# Stepwise edits to a minibinder against a bacterial thioesterase-like protein

The target is a thioesterase-like protein from Bacteria, with the sequence: MTPYTAVPLEPHQETALPEWVDYNGHMNVAYYVMVFDHGTDKLLDHIGLGKDYREQTGQTLFVVESHVTYEYEVRAGDGLRVTSLILGHDDKRLHVFHHMLRTENDVLAATNELMFVHVDLAARRSATFPQQAVRRIEALTKAQSALPRPPQAGRAIGLKTKGSVVP

The binder starts from this sequence: NKEKEEEIVKKLKKLAKKLAKNSKDIELELLTVDEDDDFFVVVVRVEMKDDNGDRSTAYIAAVYDDDDEELYIFLLIYERKRRRR

In silico complex, binder last:
Amino acid sequence: MTPYTAVPLEPHQETALPEWVDYNGHMNVAYYVMVFDHGTDKLLDHIGLGKDYREQTGQTLFVVESHVTYEYEVRAGDGLRVTSLILGHDDKRLHVFHHMLRTENDVLAATNELMFVHVDLAARRSATFPQQAVRRIEALTKAQSALPRPPQAGRAIGLKTKGSVVP
Amino acid sequence: NKEKEEEIVKKLKKLAKKLAKNSKDIELELLTVDEDDDFFVVVVRVEMKDDNGDRSTAYIAAVYDDDDEELYIFLLIYERKRRRR
């Protein structure tokens, strides 16, 4: 049996453009999210849930939660790399964690923790993942099982001394 | 299965060369071989060195799905390190 080999090995990379920076010369927070979204596209292509999947099936993944941490400034001309971990899934949802690194010195620039819901676009409701997608998600999850969980995963925004009583 | 393992490792080495353009020295370390009812999984660390002595390290997983008879290949981590003096 000939293995299927159309999976690219390269993480998402791009260069921060001059138009992405504000008057302080620092990348605007919206562009961090955009670069993470490009990284999401790369991950989804790897697991067969990307653009071709949407065109063929009318089904796709929507982001329903996102938590971003901003760890280091990004300036025009900085190289950026996004890598992705699957933190978990159920029959309709996918939990993902991205790291954004500056390629010049491997400094962590930001993280993005995401929850996705699989949806049928015509029905406008959540839908169960198809079996092949589940197998690809599980394959990647198993492959990543030796990697450490990011310390930013699962953090709540808050002040530790006061936030403990929020219902 | 050692035959699957050897075939997969060859594929991973070839793909690692594409990842690290101009690499001439590629060292591959097998980190995990695991098999359950559904998957045969190989995880490797690939060390690559370019002409300038700079190192790149890639953690790559190959997962063979016995049911579809398909091989999935994922890049887990890619790092580039400059040689220290």

Every structure and every binding effect described here is a computer prediction; none has been measured in a laboratory.

**Mutant 1.** Owing to K11Q/V41I/I77Q, the complex is predicted to strengthen. On the binder's helix, K11 has no lasting contact, while Q11's side chain hydrogen-bonds to the backbone of the target's Y4. On strand 2, V41 touches only the target's K142; I41 also reaches A139 and A143. On strand 4, I77 rests on L147, and Q77 adds H99. The larger I41 probably fills more of the greasy surface, though the edits are not separated. All three enter the current lead.

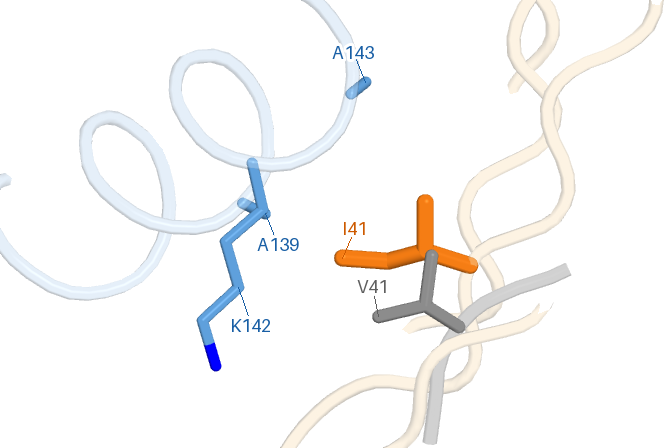
V41I near the target's A139, K142 and A143, with the old side chain in gray, the new one in orange and the target's residues in blue. Throughout, dashed lines are the polar contacts of just the one model drawn; the text goes by what most predictions agree on, which may be fewer bonds.

**Mutant 2.** Relative to the current lead, E7D/Q11M/L71Q is predicted to weaken the association with the target greatly. In the lead, helix residue E7 touches the target's P3 and Y4, Q11 bonds to the backbone of Y4, and strand 4's L71 lies against Y4 and A6 while pairing backbone to backbone with V7. The mutant settles into no reliable pose, so its contacts cannot be read. Polar Q71 may suit the surface near A6 poorly, but any of the edits could contribute. The lead stays unchanged.

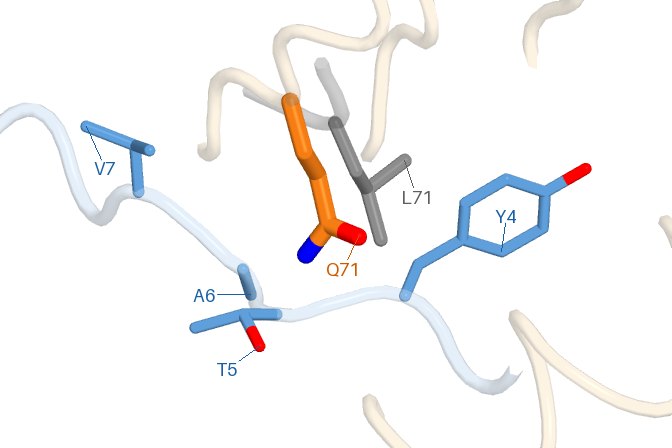
L71Q, laid onto the earlier design's pose, near the target's Y4, T5, A6 and V7.

**Mutant 3.** The predicted change in binding for V63I/L71A is an increase. On strand 3, V63 only grazes the target's A139, whereas I63 sits against A139 and L140. On strand 4, A71 gives up L71's contact with A6 but keeps Y4, and its backbone now pairs with T5 as well as V7. The longer isoleucine likely covers more nonpolar surface; how much the smaller A71 adds is unresolved. Both edits join the lead.

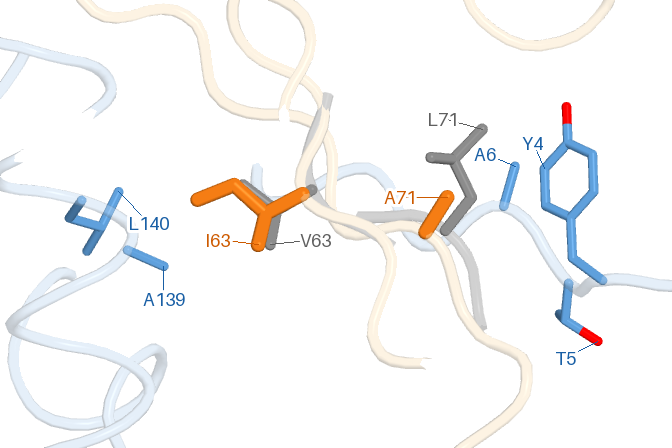
L71A and V63I near the target's Y4, T5, A6, A139 and L140.

**Mutant 4.** The D66Y/Y78Q mutant, modelled in complex with the target, is seemingly a stronger binder. Loop residue 66 has no lasting target contact as either D or Y. At the strand 4 site, Y78 lies against the target's D106, while Q78 hydrogen-bonds to R81 and touches L101. A polar side chain plausibly suits charged R81, but the pair was tested together, so neither edit earns sole credit. The lead takes both.

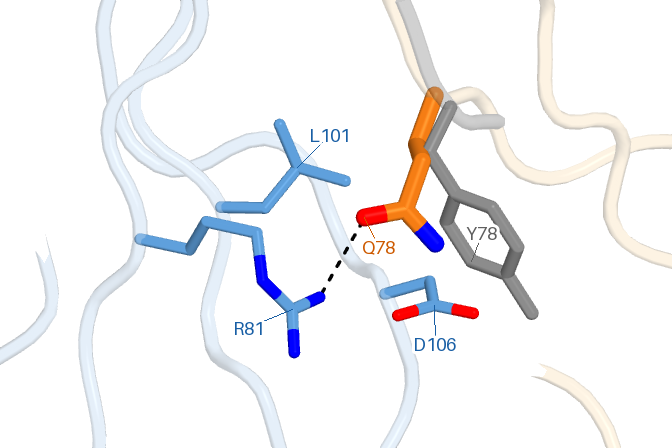
Y78Q near the target's R81, L101 and D106.

**Mutant 5.** E3K/Q77M is predicted to leave the binder equally good. Helix residue E3 only grazes the target's M1, and K3 loses even that. On strand 4, Q77 touches H99 and L147; M77 keeps both and adds P148. Methionine is nonpolar and about as long as glutamine, which may be why it fits here without a visible gain. The lead is kept as it was.

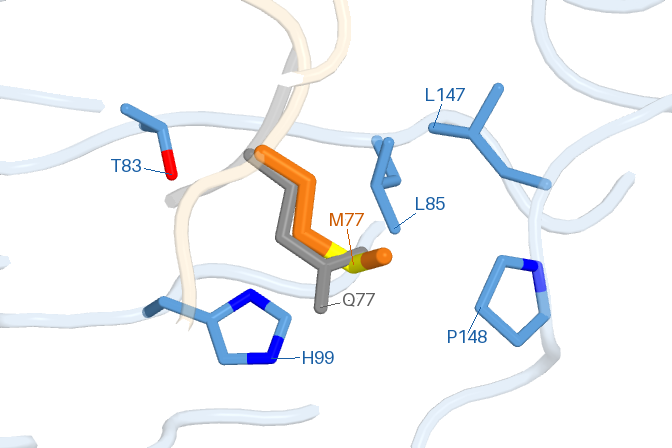
Q77M near the target's T83, L85, H99, L147 and P148.

**Mutant 6.** The edits K4L/T32L, within the binding region of the binder, are predicted to favor binding to the target. On the helix, K4 barely meets the target's Y4, and L4 rests firmly against it. On strand 1, T32 grazes A146, while L32 lies along K142. Leucine probably gains by offering more nonpolar surface at both sites, although their shares cannot be told apart. Both are carried forward.

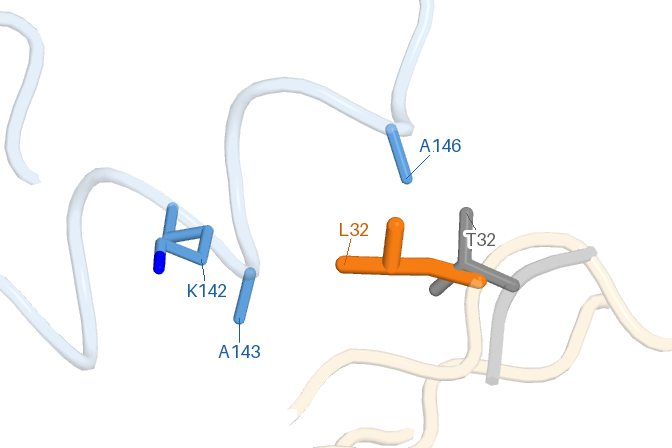
T32L near the target's K142, A143 and A146.

**Mutant 7.** Owing to E7D/I8Y/F39H, the complex is predicted to stay as it was. On the helix, D7 touches the target's P3 instead of Y4, and Y8, replacing an I8 that only grazes Y4, bonds to the backbone of Y4 and touches A6. On strand 2, H39 keeps F39's contacts with R135 and A139. Histidine is also aromatic, which may explain why it can stand in for phenylalanine. The lead does not change.

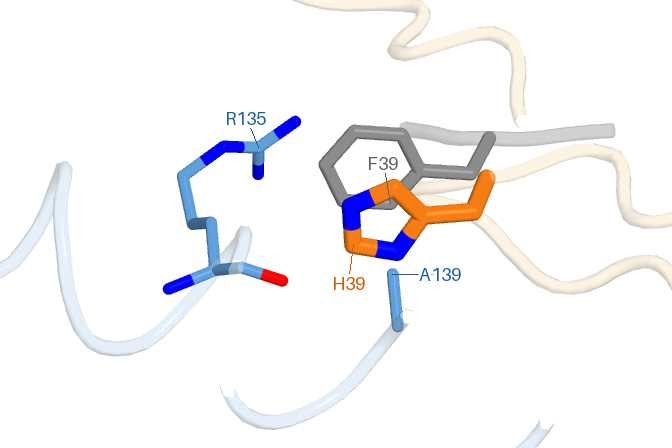
F39H near the target's R135 and A139.

**Mutant 8.** Relative to the current lead, E7Q/D36E is not predicted to alter the association with the target. Q7 still touches the target's Y4, and its own backbone now hydrogen-bonds there. On strand 1, D36 forms a salt bridge with K142 that E36 does not, and neighboring D34 loses its salt bridge to the same lysine. The contacts do not explain why these losses cost nothing overall. Neither edit is kept.

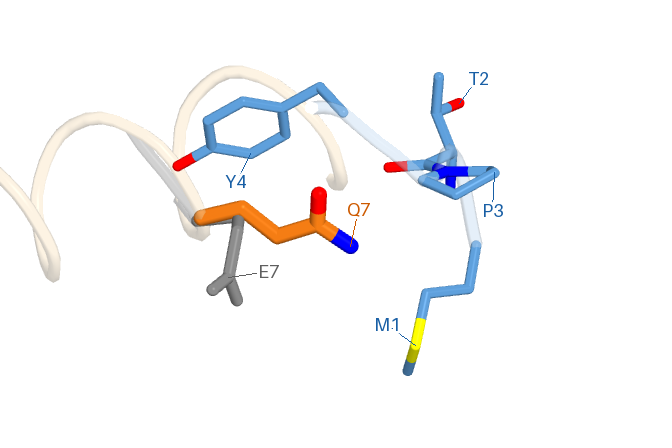
E7Q near the target's M1, T2, P3 and Y4.

**Mutant 9.** The predicted change in binding for A61L/E69S/Y72V is a large decrease. On strand 3, L61 makes a fuller contact with the target's A143 than A61 did. On strand 4, S69 keeps the backbone pairing with T5, but V72 leaves V7 and L9, which Y72 covers, and touches H46 instead. Losing the large aromatic ring is a likely part of the cost, though the three edits are not separated. The lead stands.

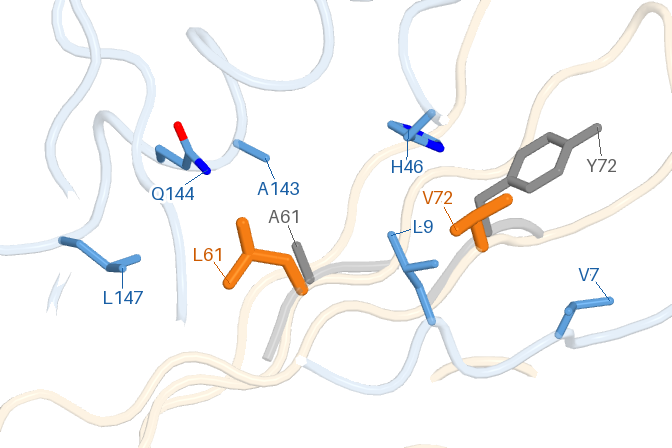
Y72V and A61L near the target's V7, L9, H46, A143, Q144 and L147.

**Mutant 10.** The E7I/Q77R mutant, modelled in complex with the target, is seemingly no different as a binder. I7 touches the target's Y4 just as E7 does. R77 keeps Q77's contacts with H99 and L147, and its side chain adds a hydrogen bond to the backbone of P148. Long side chains of differing polarity seem to be accepted at position 77. The lead remains in place.

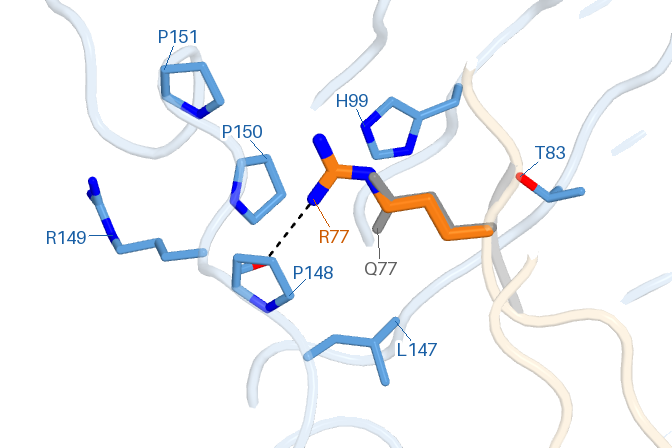
Q77R near the target's T83, H99, L147, P148, R149, P150 and P151.

**Mutant 11.** F39K/L75P/E79L is predicted to leave the binder far weaker. In the lead, F39 on strand 2 covers the target's R135 and A139, L75 on strand 4 meets P11 and T83, and E79 just reaches D106. With the edits, no trustworthy pose emerges. K39 would bring a positive charge toward positive R135, a plausible fault, but a proline within a strand could be equally harmful. Nothing is carried forward.

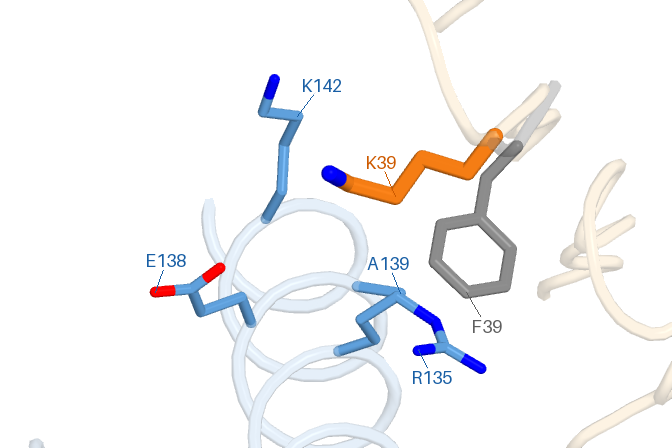
F39K near the target's R135, E138, A139 and K142.

**Mutant 12.** The edits Y59V/Q77V, within the binding region of the binder, are predicted to disfavor binding to the target. On strand 3, Y59 touches the target's L147 and P148, and the smaller V59 keeps only L147. On strand 4, V77 trades Q77's contact with H99 for one with L85. Both valines are shorter than what they replace, so lost reach is a reasonable inference. The lead keeps Y59 and Q77.

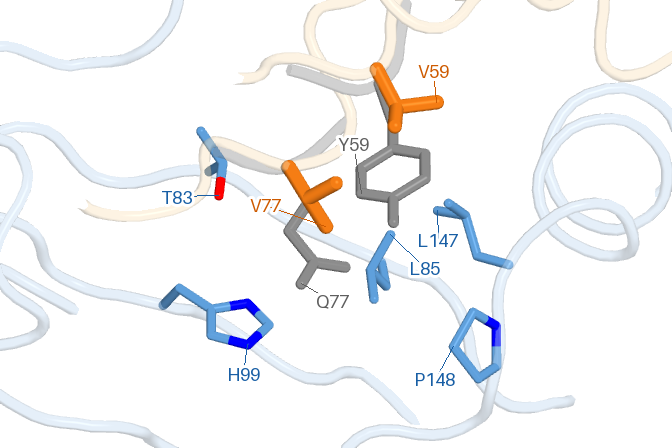
Q77V and Y59V near the target's T83, L85, H99, L147 and P148.

**Mutant 13.** Owing to L15Y/V43T, the complex is predicted to strengthen. On the helix, L15 has no lasting contact, while Y15 lies against the target's P8 and E10 and hydrogen-bonds to E10. On strand 2, V43 rests on A143 and A146; T43's side chain instead bonds to the backbone of A143. Tyrosine's hydroxyl probably suits acidic E10, but T43 may matter too. Both edits enter the lead.

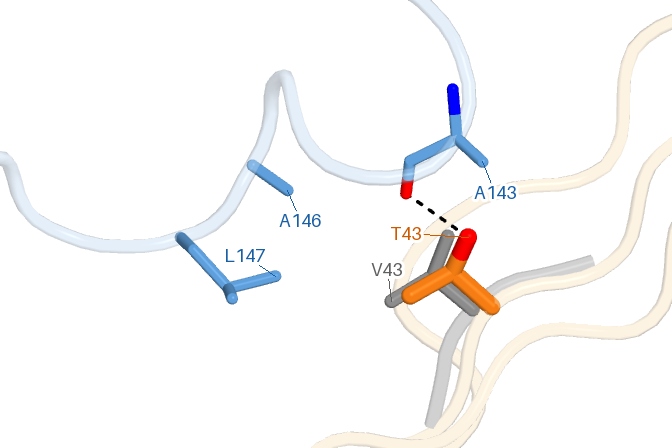
V43T near the target's A143, A146 and L147.

**Mutant 14.** Relative to the current lead, K21P/F74L is not predicted to alter the association with the target. Loop residue 21 has no lasting target contact before or after. On strand 4, L74 keeps F74's contacts with L9 and L140. Both side chains are large and nonpolar, which likely makes them interchangeable here. The lead retains K21 and F74.

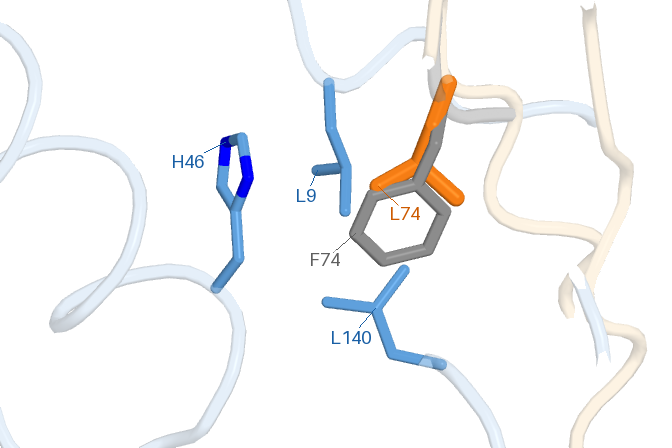
F74L near the target's L9, H46 and L140.

**Mutant 15.** The predicted change in binding for D38N/Q78N is none. Loop residue D38 forms a salt bridge with the target's R135, and uncharged N38 only grazes it. On strand 4, Q78 bonds to R81 and touches L101, whereas N78 bonds to D106. Residue 78 may simply exchange one polar partner for another; the contacts do not show why losing the salt bridge has no visible cost. The lead is unchanged.

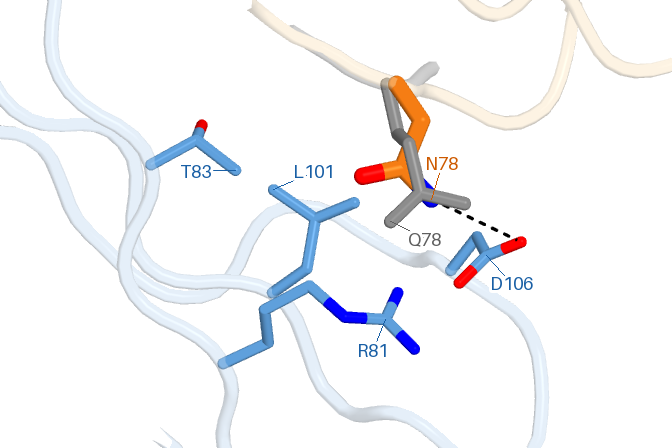
Q78N near the target's R81, T83, L101 and D106.

**Mutant 16.** The Y64L/A71S mutant, modelled in complex with the target, is seemingly no different as a binder. On strand 3, L64 touches the target's Y4 as Y64 does. On strand 4, S71 keeps A71's contact with A6 and backbone pairing with V7, loses the pairing with T5, and gains a side-chain bond to the backbone of P3. Serine is nearly as small as alanine, which may be why it fits. Neither edit is adopted.

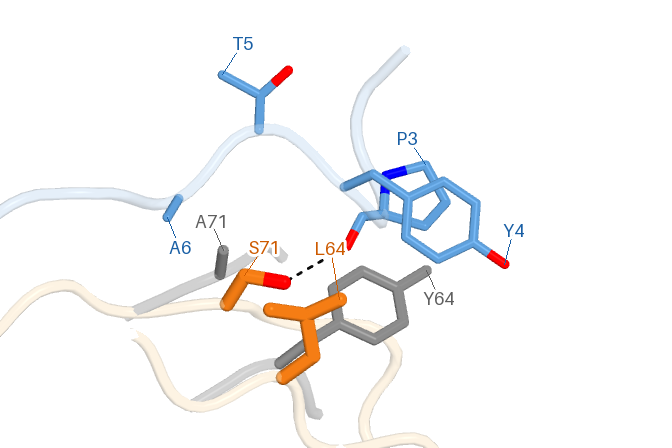
A71S and Y64L near the target's P3, Y4, T5 and A6.

**Mutant 17.** E69G/Y72P/I73F is predicted to leave the binder weaker. All three edits lie on strand 4. E69 has no lasting contact, and G69 only grazes the target's Y4 and T5. P72 keeps Y72's contact with L9 but loses V7. F73 preserves I73's contact with A6 and backbone pairing with V7 and L9. The lost tyrosine ring is the likeliest weakness, though not an isolated one. The lead stays put.

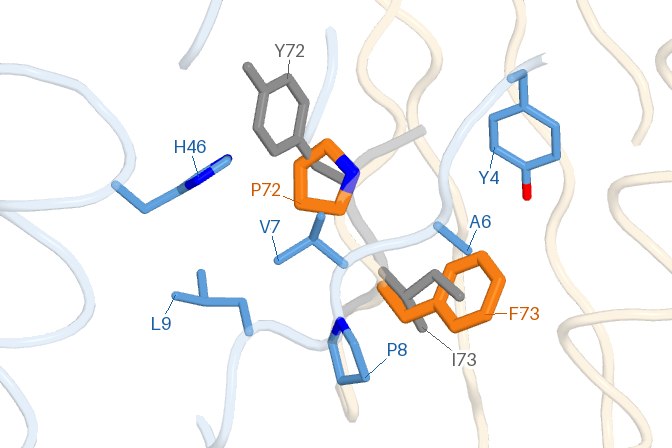
I73F and Y72P near the target's Y4, A6, V7, P8, L9 and H46.

**Mutant 18.** The edits K18H/D38E, within the binding region of the binder, are predicted to have a neutral influence on binding to the target. On the helix, K18 forms a salt bridge with the target's E10, which H18 merely grazes. In the loop, E38 keeps D38's salt bridge with R135, as expected for a side chain of the same charge. The lead is not replaced.

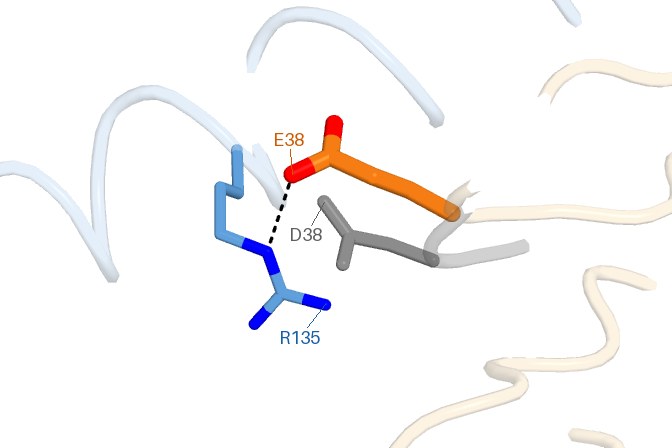
D38E near the target's R135.

The best design is therefore the lead set by mutant 13, predicted to bind far better than the starting sequence. It carries K4L, K11Q, L15Y, T32L, V41I, V43T, V63I, D66Y, L71A, I77Q and Y78Q: NKELEEEIVKQLKKYAKKLAKNSKDIELELLLVDEDDDFFIVTVRVEMKDDNGDRSTAYIAAIYDYDDEEAYIFLLQQERKRRRR

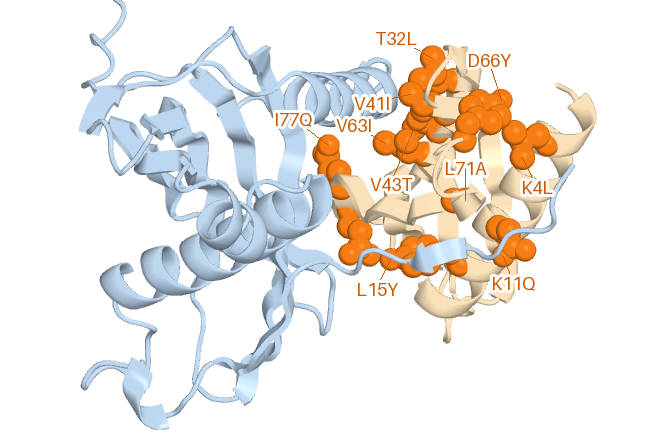
The whole final complex, with the target in pale blue, the binder in pale orange and the side chains that differ from the start as orange spheres.

**What this target wants from a binder**

The predictions favor a nonpolar center built from strands 2, 3 and 4. Isoleucine at 41 and 63 covers the target's A139 and A143, and a large nonpolar residue at 74, phenylalanine or leucine, meets L9 and L140. Position 39 accepts phenylalanine or histidine beside R135; lysine there appears only in a failed combination, so avoiding it is sensible but unproven.

Strand 4 runs along the target's T5 to L9. Position 71 wants a small residue, alanine or serine, and glutamine is best avoided, with the caution that it was tried alongside other edits. Tyrosine at 72 deserves protection: both mutants that replace it are predicted to be weaker, though never by that edit alone. Position 77 takes glutamine, methionine or arginine, while valine appears only in a weaker pair that also loses Y59. Position 78 suits glutamine or asparagine, near R81 and D106.

At the edges, leucine at 4 and 32 and tyrosine at 15 add contacts with Y4, K142 and E10, each within a favorable pair. Acidic residues at 34 and 38 can face K142 and R135, but mutants that lose these salt bridges show no predicted penalty, so they look helpful rather than essential. Position 7 is permissive. Proline within strand 4 is a risk, since both mutants containing it are predicted to be weaker, again in combination with other edits.